# Side-chain chemistry of a minibinder against a putative plant RNA polymerase

The site on this target, a putative DNA-directed RNA polymerase from Pentapetalae, posed a mixed chemical problem. Its helices displayed aromatic and aliphatic side chains among lysine, arginine and glutamine, so a binder had to cover greasy surface while accommodating polar groups that are costly to take out of water.

Target sequence: MSGEEEENAAELKIGDEFLKAKCLMNCEVSLILEHKYEQLQQSSDDAMNQVSQVFEKSLQYVKRFSRYKNPDAVRQVREILARYQLAEFELCVLGNLCPETVEEAIAMVPSIKTRGRAQDDEAIEKMLNDLSLIKKFE

Starting binder, 63 residues: MSAEEIIRRARQAIKDGDLEYFIQLTVDAMESPELSLQEKGIILVAIPRIIMEAMEEQERMNN

Co-folded model of the target and the binder:
Amino acid sequence: MSGEEEENAAELKIGDEFLKAKCLMNCEVSLILEHKYEQLQQSSDDAMNQVSQVFEKSLQYVKRFSRYKNPDAVRQVREILARYQLAEFELCVLGNLCPETVEEAIAMVPSIKTRGRAQDDEAIEKMLNDLSLIKKFE
Amino acid sequence: MSAEEIIRRARQAIKDGDLEYFIQLTVDAMESPELSLQEKGIILVAIPRIIMEAMEEQERMNN
């Protein structure tokens, strides 16, 4: 009964692999919408004129609130956060708000300390340090 | 205004095609001094879901 979820990153576009997650960070949605935008550009200038206002405004929003731009960085963020046994909601809040301190992380997601998981301050600090390294080398 | 109410209004704004209001709601919420960091996090998670649902709906209707 292992692996009810499978990753097919090599055979799927980046956007499709993020759709398997039950919750998406802004940076993940940004990659999905940027990829769709690039496909429209390659089709023709007429296709670009038909891009809906909903699409353009949505892309503006997620790019504005995206903390990671590089596709590899976005994957690494998801992988790092997943190691800490976070609920999908908790993962997405942390990836979207990118707290700098343990105190901020707990203020954003109090449940990481109250769910009976062994999430001590040192583990949270290590998680935040790993994320900051991704941002630094992005 | 509560995070739940903001999310409800954002979902309705997308259904109505009122994108200026949708974007303004989220910008105002993120800058609000009356929302906690936890409430801002909830909004930031809900909004991408609303966006992806709207994009998928739009693709189905463009057939």

The binder's second helix lay along target residues Gln53 to Phe65, while its third reached from target Met108 and Pro110 across to Lys36. All structures and binding effects described here were computed rather than measured. Each design was made from, and compared with, the parent sequence, meaning the best one so far.

1. The L37R variant was predicted to bind the target about as well as the parent sequence and was not kept. Early in the binder's third helix, leucine and arginine both rested against target Met108. The aliphatic stem of arginine probably stood in for the leucine.

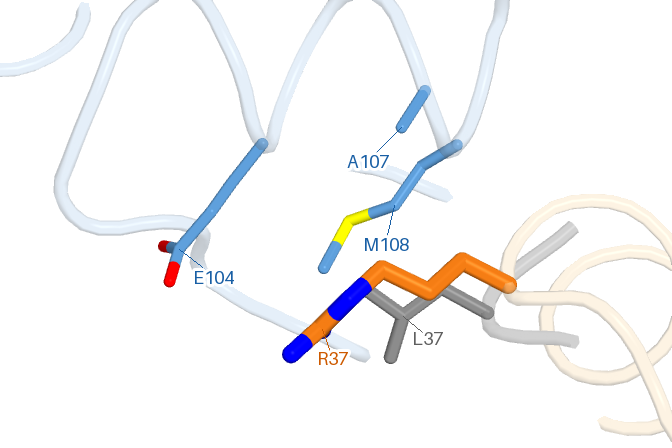
L37R near target Glu104, Ala107 and Met108, with the old side chain in gray, the new one in orange and target residues in blue. Throughout, dashed lines are the polar contacts of just the one model drawn; the text follows the consensus of the predictions, so the two can differ.

2. For the I42E variant, the computed affinity held steady, and isoleucine stayed. Either side chain at this third-helix position touched target Phe89, which suggested a contact exposed enough for a carboxylate to remain solvated.

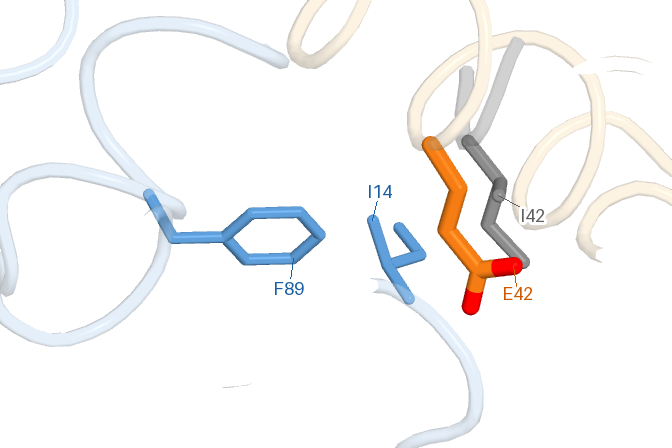
I42E with target Ile14 and Phe89.

3. The I51V mutant was expected to bind much as the parent sequence did and was set aside. Ile51, in the binder's third helix, lay against target Ser58 and Tyr61. The valine could not be placed reliably, so the contacts did not explain why a shorter side chain was tolerated.

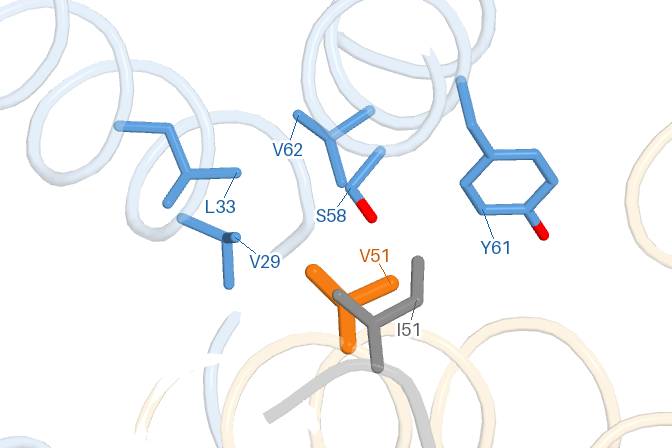
I51V among target Val29, Leu33, Ser58, Tyr61 and Val62.

4. Introduced into the parent sequence, I23Y produced a gain in predicted binding and was carried forward. From the second helix, isoleucine had reached only target Lys57. Tyrosine also covered target Gln60, Tyr61 and Arg64, and hydrogen-bonded to that arginine. A broad ring with a polar tip seemed well suited to these long polar side chains and their aromatic neighbor. Elsewhere, binder Ile14 came against target Val54.

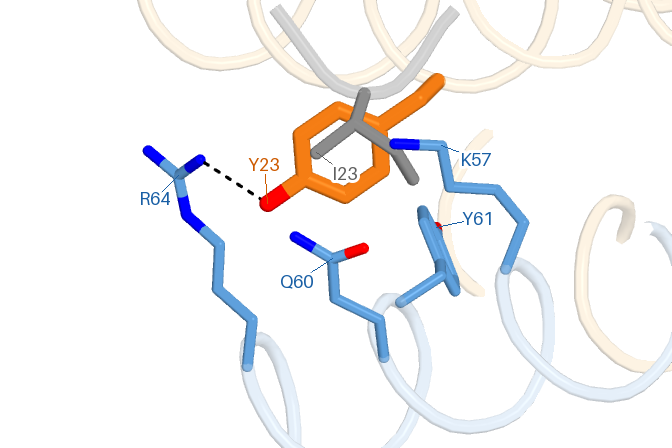
I23Y with target Lys57, Gln60, Tyr61 and Arg64.

5. The I47E variant was predicted to bind worse and was dropped. Ile47, in the binder's third helix, had leaned on target Tyr61. The glutamate's placement was uncertain, but a plausible cost was desolvating a charge beside the aromatic ring.

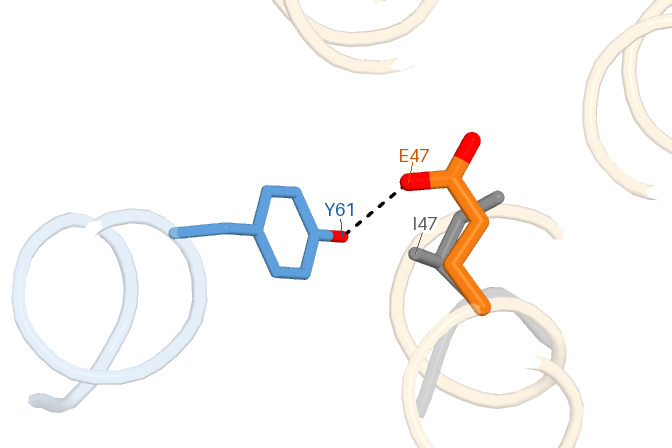
I47E beside target Tyr61.

6. For the E59D variant, the modelled affinity was essentially unchanged, so glutamate remained. Both acids formed a salt bridge from the end of the third helix to target Lys36, whose flexibility presumably absorbed the difference in length.

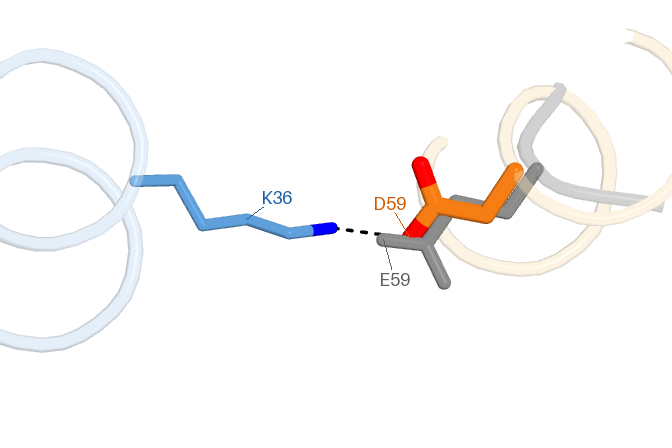
E59D beside target Lys36.

7. The L19G mutant was expected to bind far more avidly than the parent sequence, which it replaced. Leucine, at the start of the second helix, had contacted target Gln53, Val54 and Lys57. With it gone, binder Gly19 and Glu20 both made backbone hydrogen bonds to target Gln53. Binder Tyr23 added a hydrogen bond to target Gln60, and binder Glu31 paired with target Arg64. Removing bulk may have let the helix settle closer, apparently outweighing the contacts that binder Gln38, Ile42 and Leu44 lost with target Pro110, Phe89 and Phe65, respectively.

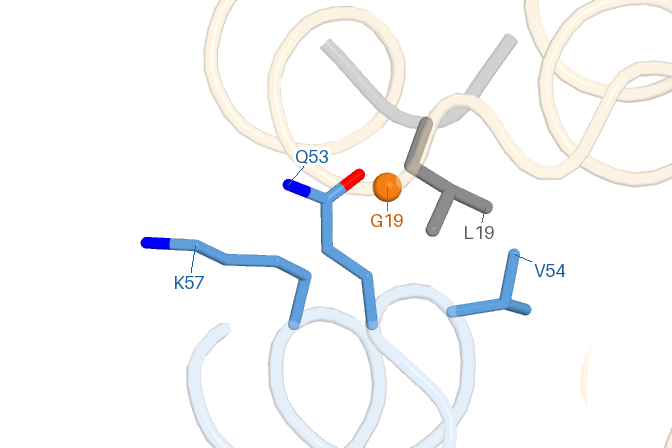
L19G with target Gln53, Val54 and Lys57.

8. Placed in the new parent sequence, I47T produced no net change in predicted binding and was not retained. Threonine preserved isoleucine's contact with target Tyr61 and added a hydrogen bond to it, while binder Phe22 also met that ring. Set beside the glutamate result, this suggested that position 47 accepted a small neutral polar group more readily than a negative charge.

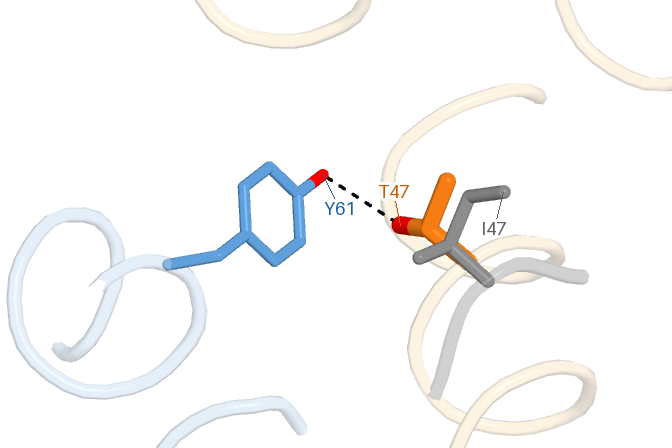
I47T beside target Tyr61.

9. The E20D/E53I variant was predicted to bind about as well, and neither mutation was kept. Binder Asp20 maintained the salt bridge to target Lys57 and still hydrogen-bonded to target Gln53. Binder position 53, in the third helix, had no persistent target contact as either residue. Binder Met55 slipped off target Leu33 with no evident net cost.

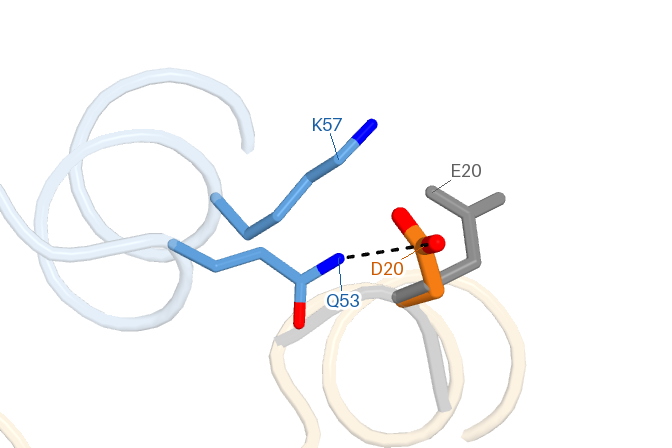
E20D with target Gln53 and Lys57.

10. For the E20R/E59M variant, the computed affinity held level, leaving the parent sequence in place. Binder Arg20 kept the backbone hydrogen bond to target Gln53 and lay against it, but gave up the salt bridge to target Lys57. Binder Met59 lost the pairing with target Lys36. These bridges may have been worth little, as is common when water competes for the charges.

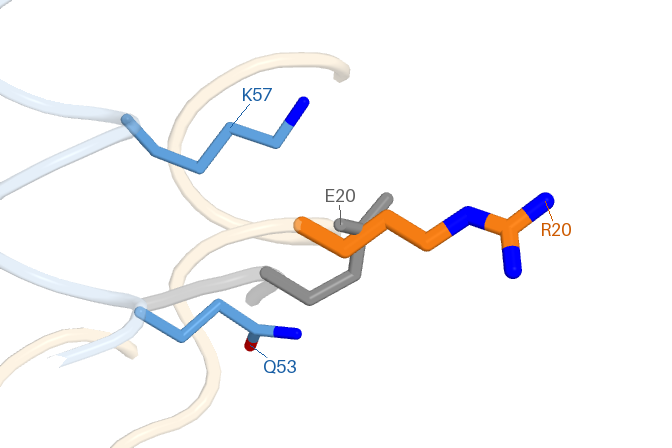
E20R with target Gln53 and Lys57.

11. The D18I mutant was expected to bind like the parent sequence and was passed over. This binder loop position only grazed target Gln53 and Val54, before and after, so the added hydrophobic surface probably had little to bury against. Contacts gained elsewhere, including binder Ile42 with target Phe89, brought no clear benefit.

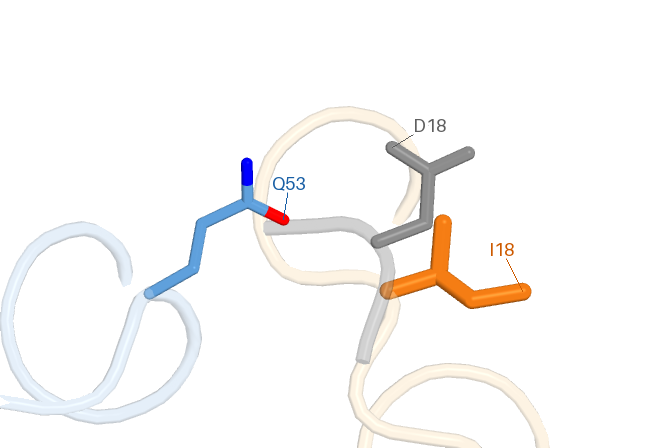
D18I near target Gln53.

12. Introduced together, M30R and I51R produced a large loss in predicted binding and were discarded. In the binder's second helix, Arg30 touched target Phe65 as methionine had. Binder Arg51 kept isoleucine's contact with target Ser58, hydrogen-bonded to it and reached target Tyr61. However, the backbone hydrogen bond from binder Glu20 to target Gln53 disappeared, as did the bond from binder Tyr23 to target Gln60. Bulky charges on largely nonpolar surface may have displaced the second helix, though neither mutation could be blamed alone.

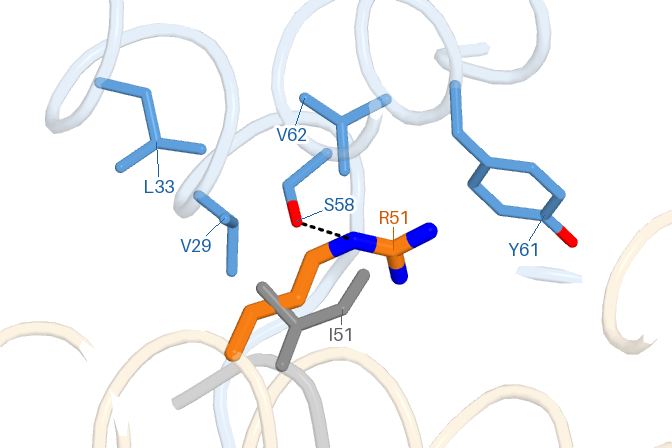
I51R among target Val29, Leu33, Ser58, Tyr61 and Val62.

13. The Y23H/P48L variant was modelled as binding worse and was not adopted. Binder His23 still covered target Lys57, Gln60 and Tyr61, but lacked tyrosine's hydrogen bonds to Gln60 and Arg64. In the third helix, Pro48 had only brushed the target, whereas leucine sat against target Met25, Asn26 and Val29. The missing hydrogen bonds were a plausible cause, but replacing a proline can also reshape a helix, and the effects were not separated.

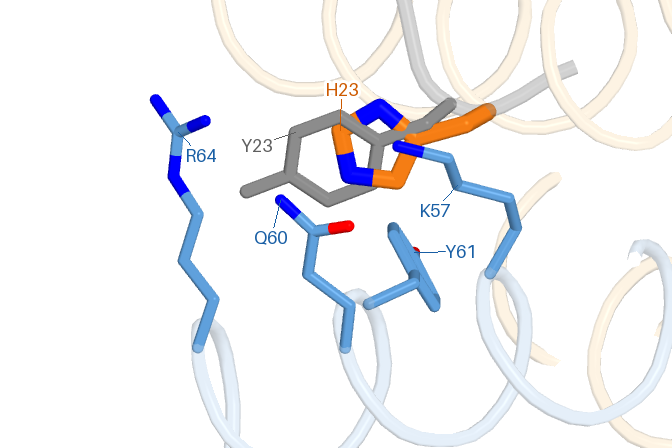
Y23H with target Lys57, Gln60, Tyr61 and Arg64.

14. For the E31W/A54Y variant, the predicted affinity improved, and both mutations entered the parent sequence. In the binder's second helix, Trp31 surrendered the salt bridge to target Arg64 and hardly touched it. In the third, Ala54 had made no lasting contact, whereas tyrosine reached target Val54 and hydrogen-bonded to target Ser52. Binder Phe22, Gln38 and Ile42 also engaged target Lys57, Pro110 and Phe89, respectively. The tyrosine's reach offered a possible explanation, but neither mutation was tested alone.

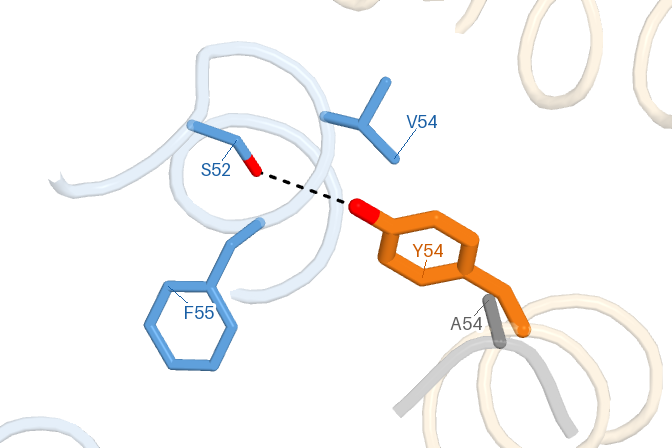
A54Y with target Ser52, Val54 and Phe55.

15. The R49M mutant was expected to bind about as avidly as the parent sequence, so arginine stayed. From the third helix it had skimmed target Leu19 and Lys22, while methionine settled against Cys23 in a target loop. That extra nonpolar contact was apparently too modest to matter.

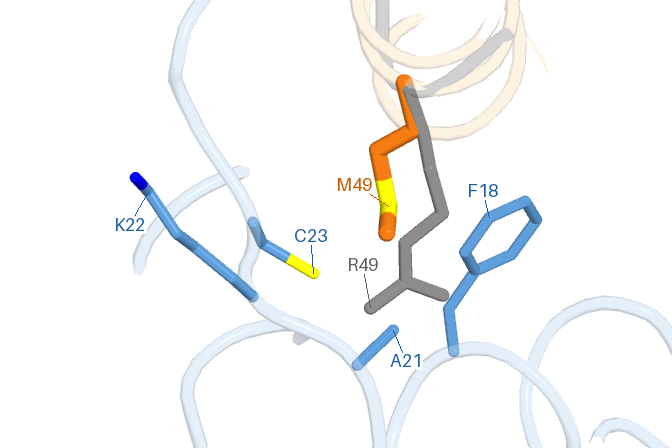
R49M, with the old binder laid onto the new pose, near target Phe18, Ala21, Lys22 and Cys23.

16. Introduced into the parent sequence, F22A produced a loss in computed binding and was rejected. The second-helix phenylalanine had lain against target Lys57, a contact alanine did not sustain. The hydrogen bond from binder Tyr54 to target Ser52 also vanished, suggesting that the ring helped organize the surrounding interface.

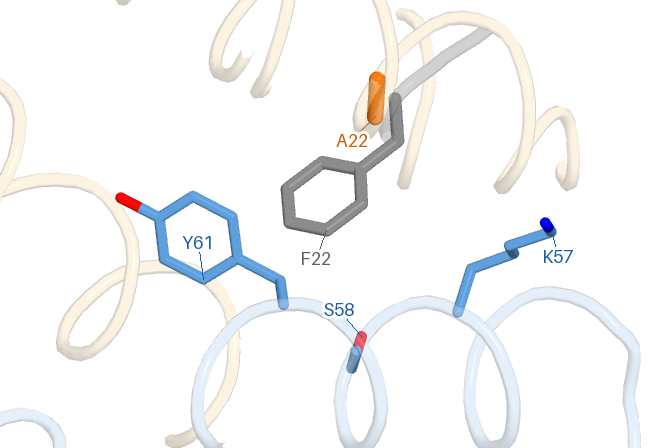
F22A with target Lys57, Ser58 and Tyr61.

The best overall was design 14, carrying L19G, I23Y, E31W and A54Y. It was predicted to bind far better than the starting binder, and its interface was modelled with confidence.

Final sequence: MSAEEIIRRARQAIKDGDGEYFYQLTVDAMWSPELSLQEKGIILVAIPRIIMEYMEEQERMNN

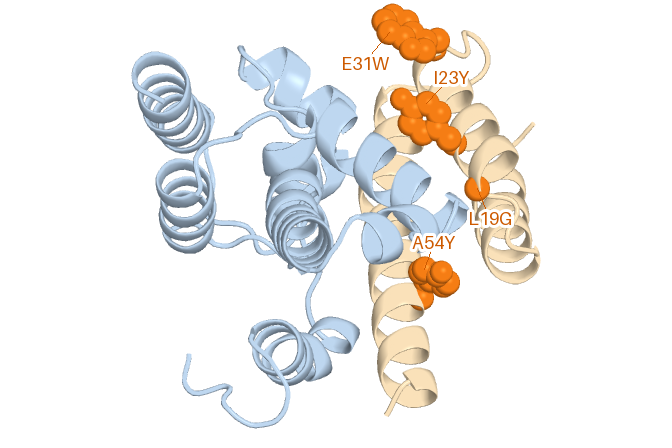
The final complex, with the target in pale blue, the binder in pale orange and the side chains that differ from the start as orange spheres.

On the binder's second helix, the predictions favored glycine at 19, with backbone hydrogen bonding to target Gln53, phenylalanine at 22 against target Lys57, and tyrosine at 23 bonding to target Gln60 and Arg64. They also favored tyrosine at 54, facing target Ser52 and Val54, in combination with tryptophan at 31.

Nonpolar side chains carried much of the remaining modelled interface. Binder Val27, Met30 and Leu44 gathered around target Phe65, binder Val45 met target Phe89 and Val93, and binder Met52 and Met55 covered target Val29, Ile32 and Leu33, although most of these positions were never varied. Binder positions 18, 20, 37, 42, 49, 53 and 59 tolerated the substitutions tried, as did 47 with threonine and 51 with valine. The predictions argued against a negative charge at 47, alanine at 22, arginines together at 30 and 51, and histidine at 23 combined with leucine at 48.